# Side-chain replacements in a nanobody against toxin HicA

Target, toxin HicA: MTRRQKLIEKAMNNPAGIRFKELCLLAEHMGFQKRGGKGSHVVYERDGVEEILTFQDHKGMAKPYQVKQMLAVIEKYRLGERE

Starting nanobody, numbered sequentially along its chain: QVQLVETGGGLVQPGGSLRLSCTASGFRLFRRATRWVRQAPGKGLEWLSGISSILATTTYADSVKGRFTISRDNAKNTLYLQMNSLQPDDTAVYFCAAERLDRRIIPNPPPEYGYWGQGTQVTVSS

Computed backbone of the complex, before any changes:
């Protein structure tokens, strides 16, 4: 099982237990690019994906609903199938 | 190599219950939409239930809604079908199937393009 798939499984099993940096890494593994940020927020975009994702650093942790948003986008576009 | 293996079929009396299992090897079930399909004697394939890949969203055919429950155990890489209130009309070979990843060529492909198990016989009879 690849590093990318392990992170997806971790996020699926416990969205509340995902660190902010882990969520950012997951997005980057899926081909998203950081487009900017303001304060504790970062913005990610990817060619071929309509959704623009915003993640918040909440004392080092990701917000669970943002982890779920990342997972929904991975499923919708079948991202990370070729690792 | 990709493999799906169904188990848990058998003979059961009307009104009874069975739990079917489908264990995958060679790939992760959570990365694929998966489904249960059956074929009764002399009939075509009937889709029963599906579960989406990551979000695990479930869907059911009207004929089994309320009696059958699809579920997935990602740690065991296993798909389940809990079947309750079984009747003789439920007699069939039951298959699990997983979608291929490449949807660009054939969206909603015929069964030959997905991964399929060999099936398990369920017989509901007195």

All structures and outcomes here are computed predictions, and none has been confirmed by experiment.

## F30→V

Replacing F30 in the binder's CDR1 with valine decreases predicted affinity. Neither this variant nor the start is placed reliably on HicA, so contacts cannot explain the loss. The start remains the working design.

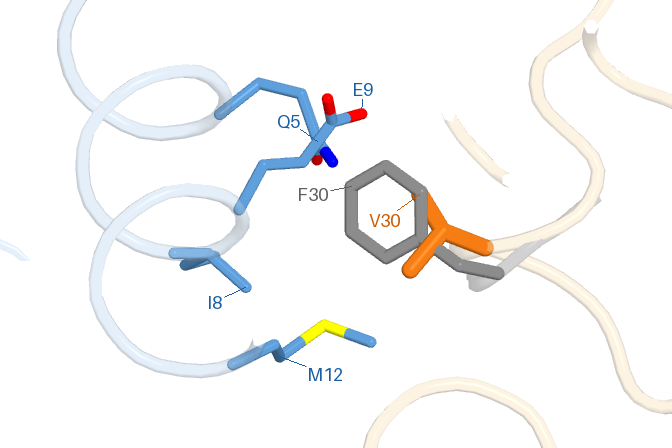
F30→V near target Q5, I8, E9 and M12, with the old side chain gray, the new one orange and target residues blue. Throughout, dashed lines are the polar contacts of just the one model drawn; the discussion ignores those that don't recur across predictions.

## D102→R

D102→R, in CDR3, gives a predicted gain and enters the working design. The nanobody now has a defined position, although its new arginine only grazes target E83. Removing a negative charge near HicA's acidic end may help, but so faint a contact cannot settle the cause.

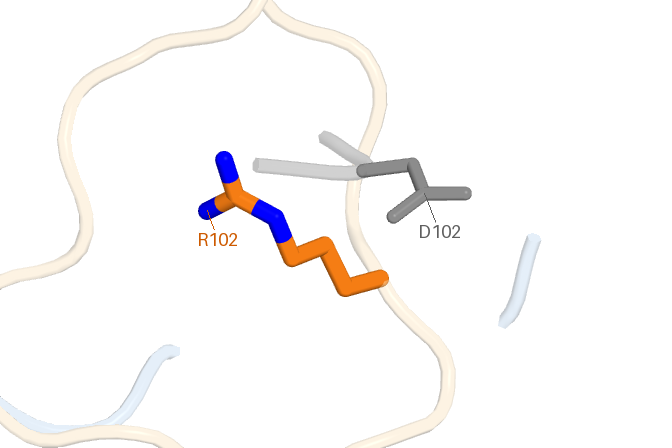
D102→R, with no target residue near enough to draw.

## L101→S + P109→K

With L101→S + P109→K in CDR3, the nanobody is expected to be a weaker binder. In the working design, L101 rests against target E81 and P109 against target R78, whereas the variant's placement is uncertain. Lost nonpolar packing at either position could be responsible.

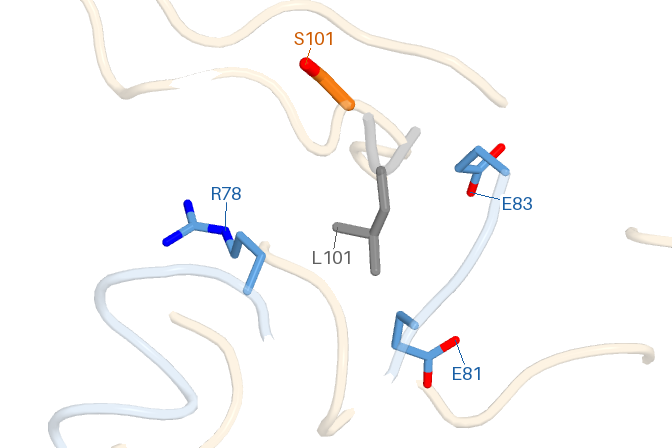
L101→S near target R78, E81 and E83, with the variant overlaid on the earlier design's pose.

## R31→H + A33→D

Predicted affinity increases with R31→H + A33→D, and both CDR1 replacements are kept. Binder R31 lay against target Q5, I8 and E81, with hydrogen bonds to Q5 and the L79 backbone and a salt bridge to E81. Histidine simply leans on target G80 and E81. Binder A33 scarcely reached target R78, while aspartate forms a salt bridge with it, and binder L55 now meets target L71. The new charge pair is a plausible contributor, but neither replacement is tested alone.

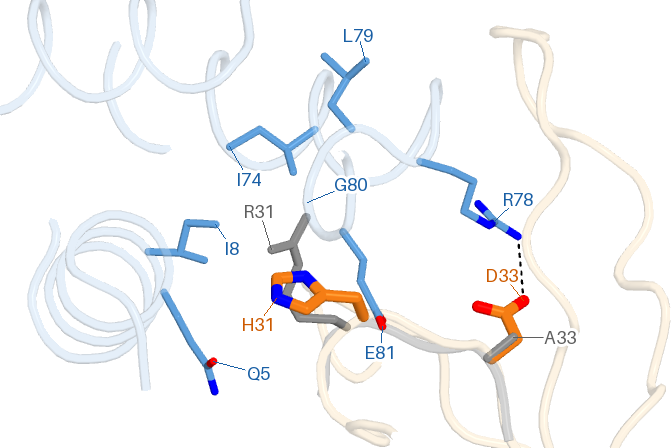
R31→H + A33→D among target Q5, I8, R78, G80 and E81.

## P111→Q

P111→Q brings a predicted loss. The CDR3 proline brushes target R78, and glutamine makes no lasting contact with HicA. Since little contact is at stake, proline's ring may matter more for restraining the loop.

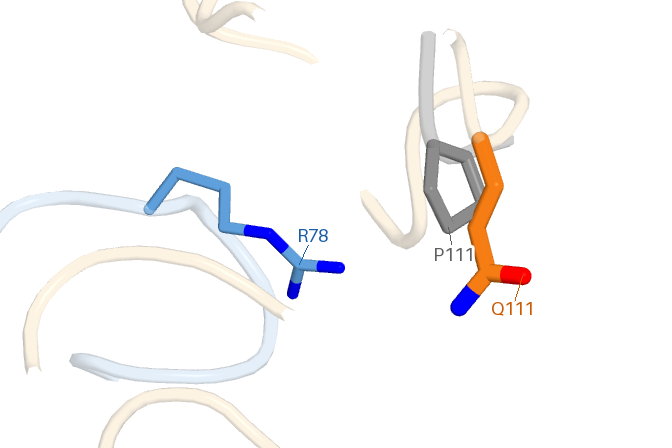
P111→Q beside target R78.

## L55→Y

The CDR2 replacement L55→Y lowers predicted affinity. Leucine fits against L71, A72 and E75 on a target helix, and its backbone hydrogen-bonds to E75. Tyrosine instead contacts target M12 and E75 and hydrogen-bonds to the A72 backbone.

Binder N74 gains a hydrogen bond to target E9, but binder S52 and I54 lose theirs to target E75, and I54 leaves target M12. Binder D33 also comes near the like charge of target E75. The larger ring seems to shift CDR2 out of its fit.

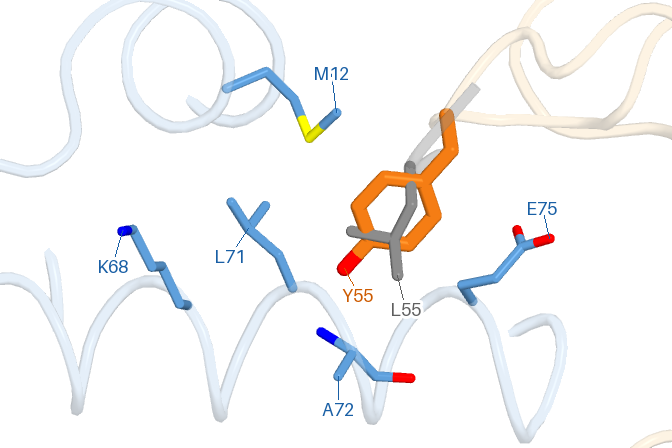
L55→Y near target M12, L71, A72 and E75.

## R104→W

A large predicted loss follows R104→W in CDR3. Arginine has only marginal contact with target R82, yet the tryptophan variant cannot be positioned with confidence. The contacts do not explain a change this large.

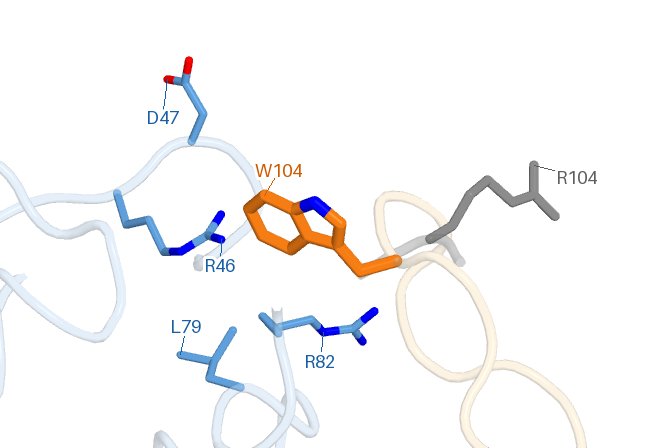
R104→W near target R46, D47, L79 and R82, with the variant overlaid on the earlier design's pose.

## R32→N

R32→N, in CDR1, is expected to make a much weaker binder. Arginine forms a salt bridge with target E81, and with asparagine no reliable arrangement emerges. A short, neutral amide presumably cannot substitute for the charge pair.

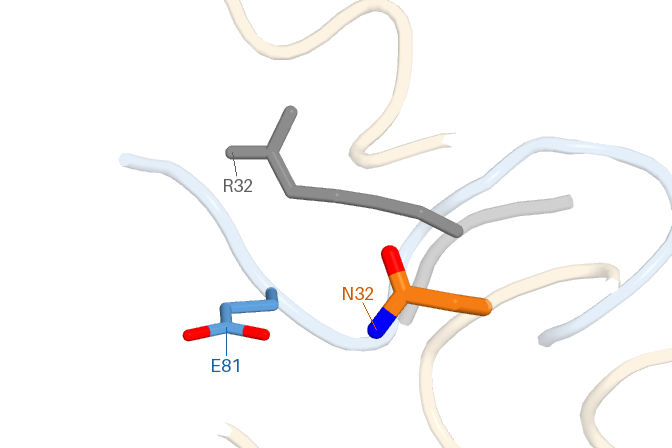
R32→N beside target E81.

## R32→F

Predicted affinity decreases sharply with R32→F. The arginine that pairs with target E81 is again removed, and the complex is again uncertain. Because a small polar group and a large ring both fare badly, positive charge is probably what this position needs.

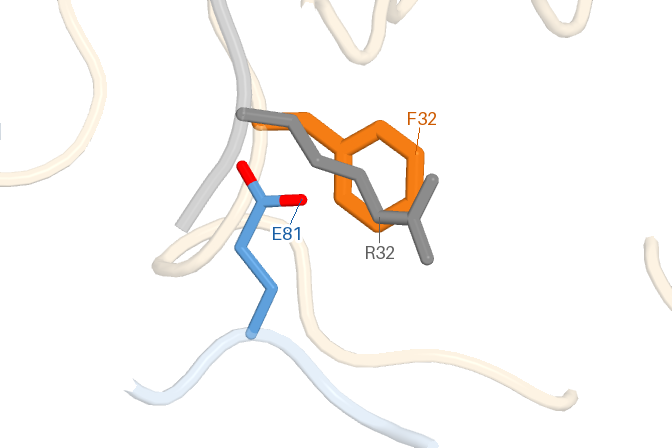
R32→F beside target E81.

## S53→R + L55→K

Together, S53→R + L55→K cause a large predicted loss. Binder S53 lightly touches target E75, while binder L55 covers target L71, A72 and E75. Positive charges might seem suited to that glutamate, but the variant has no dependable placement. Crowding or the loss of leucine's packing may outweigh any attraction, and the two replacements cannot be separated.

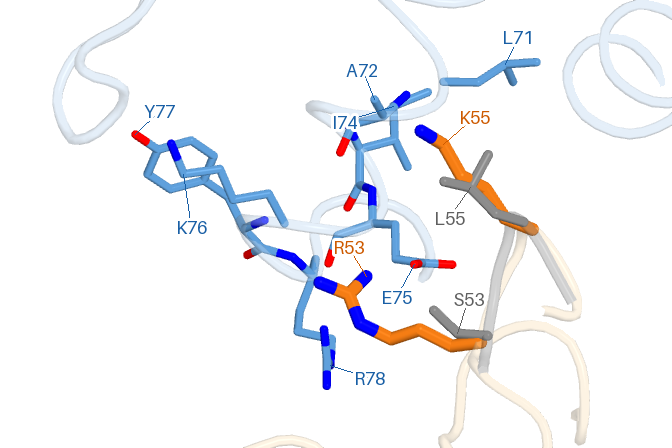
S53→R + L55→K near target L71, A72, E75 and R78, with the variant overlaid on the earlier design's pose.

## H31→L

H31→L produces a large predicted gain and joins the working design. Leucine retains histidine's contacts with target G80 and E81 and adds Q5, spanning a helix and the terminal loop. Binder F30 gains target M1, and binder L101 gains target R82 and E83, although binder I54 loses target I8. A branched nonpolar side chain may fit this space better and let neighbouring residues settle.

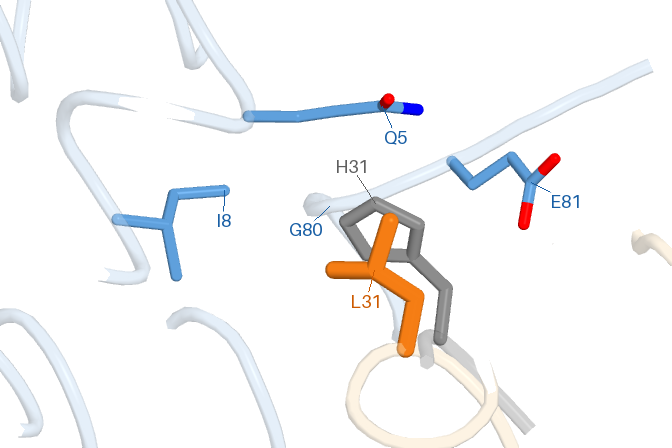
H31→L among target Q5, I8, G80 and E81.

## I105→F

The I105→F variant is expected to be a far weaker binder. This CDR3 isoleucine nestles among target R46, G48, Y77, L79 and R82, and phenylalanine misses both arginines. Binder L101 also loses target R82 and E83, and binder R102 loses its packing against target R78. Both side chains are hydrophobic, so shape is the likely problem.

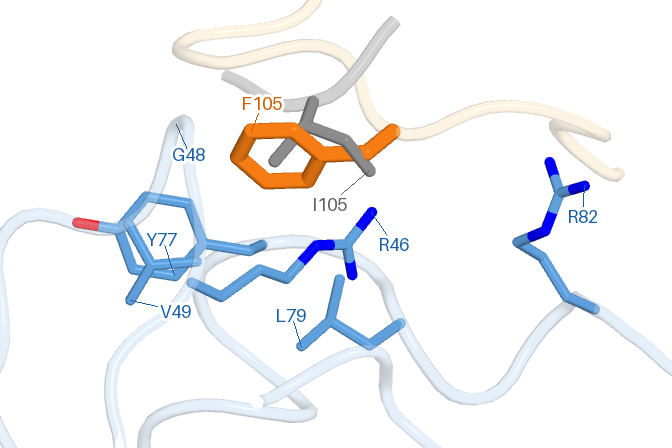
I105→F among target R46, G48, Y77, L79 and R82.

## F27→R

Predicted affinity decreases with F27→R in CDR1. Phenylalanine only skims target E81, whereas arginine forms a salt bridge with it. Target E83 also gains a salt bridge from binder R32 and a hydrogen bond from binder Y115. However, binder L101 loses target R82, and binder R102 loses both its packing against target R78 and its backbone hydrogen bond to E83. The added polar contacts apparently do not repay the disturbance to CDR3.

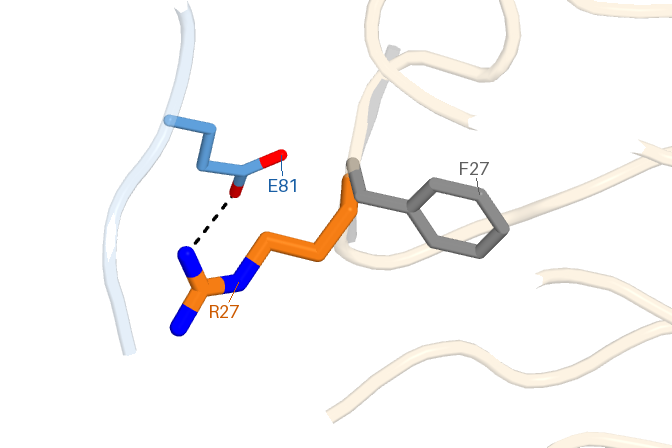
F27→R beside target E81.

## L101→S

On its own, L101→S gives a predicted loss. Leucine lies along target E81, R82 and E83, while serine hardly reaches E81. Binder R32 gains packing against that glutamate, but the backbone hydrogen bond between binder R102 and target E83 disappears. Leucine's bulk probably helps hold the target's tail against CDR3.

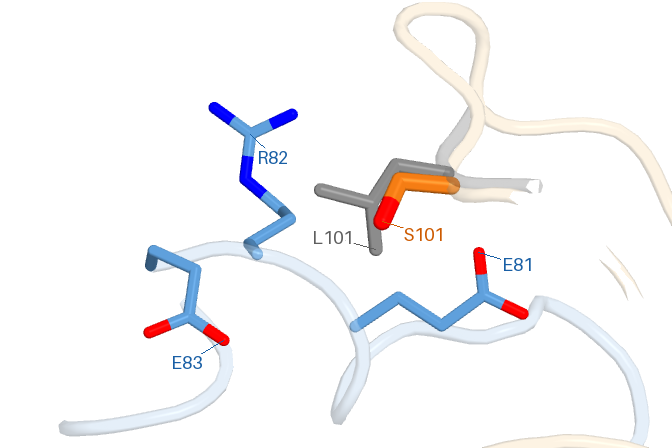
L101→S near target E81, R82 and E83.

## F27→E

F27→E is expected to yield a weaker binder. A glancing contact with target E81 becomes a meeting of negative charges, and binder L101 and R102 lose packing against target R82, E83 and R78. Repulsion may contribute, but both charges tried here cost CDR3 contacts, suggesting that phenylalanine supports the surrounding structure.

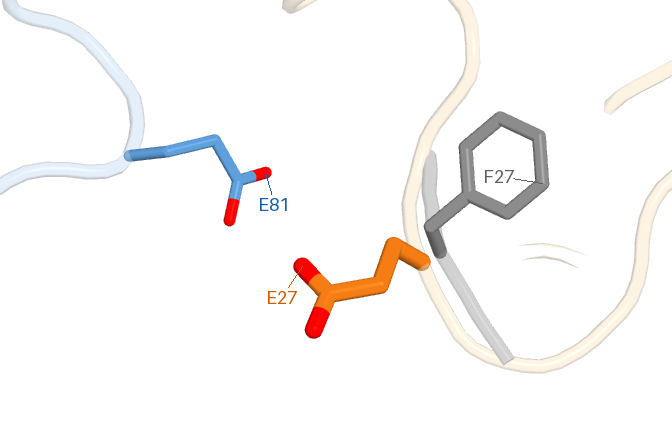
F27→E beside target E81.

## S53→E + A56→V

Predicted affinity decreases greatly with S53→E + A56→V in CDR2. Serine makes light contact with target M12 and E75. Glutamate presses against target E75 and R78, forming a salt bridge with R78 while facing the like charge of E75. Valine, like alanine, only brushes E75. Binder F30 and L31 gain target Q5 and I8 respectively, but binder R32 loses its salt bridge to target E81, and binder E99 its packing against target R78. Repulsion and the broken bridge may explain the result, though neither replacement is isolated.

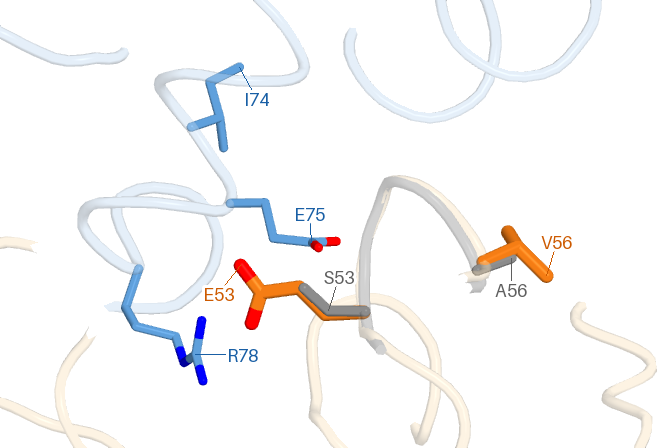
S53→E + A56→V near target I74, E75 and R78.

## R31→L + A33→D + D102→R

The best design overall carries these three replacements relative to the start and is expected to be a much stronger binder, with a confidently modelled interface.

Final sequence: QVQLVETGGGLVQPGGSLRLSCTASGFRLFLRDTRWVRQAPGKGLEWLSGISSILATTTYADSVKGRFTISRDNAKNTLYLQMNSLQPDDTAVYFCAAERLRRRIIPNPPPEYGYWGQGTQVTVSS

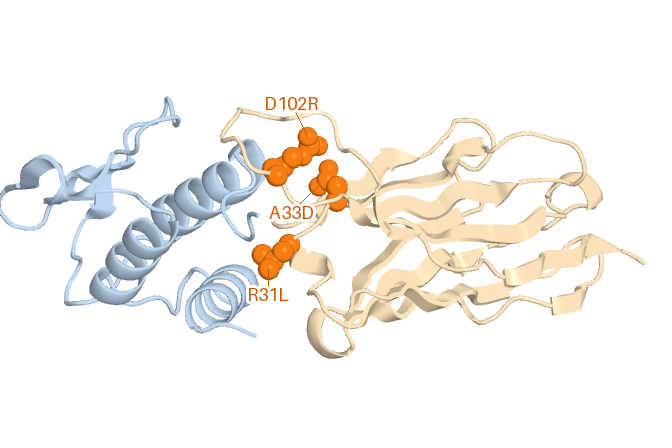
The final complex, with the target pale blue, the binder pale orange and side chains that differ from the start as orange spheres.

## What HicA wants from a binder

The predictions favor a binder that holds the target helix around E75 and the tail from R78 to E83. Salt bridges join binder R32 to target E81, binder D33 and E99 to target R78, and binder R103 to target E83. At binder position 102, arginine is preferred to aspartate.

Branched nonpolar side chains suit the main packing sites: binder L31 between target Q5 and E81, binder I54 and L55 on the helix, L101 along the tail, and I105 beside target Y77 and L79. Binder F30 covers target M1, I8, E9 and M12, while binder S52 and the backbones of I54 and L55 hydrogen-bond to target E75.

In the binder, the predictions disfavor the aromatic replacements tried at 55, 104 and 105, neutral residues at 32, either charge at 27, serine at 101 and glutamine at 111. Charges at 53 also fare poorly, though they appear only in paired replacements. An extra salt bridge is not favored when it comes at the cost of the existing fit along the target's tail.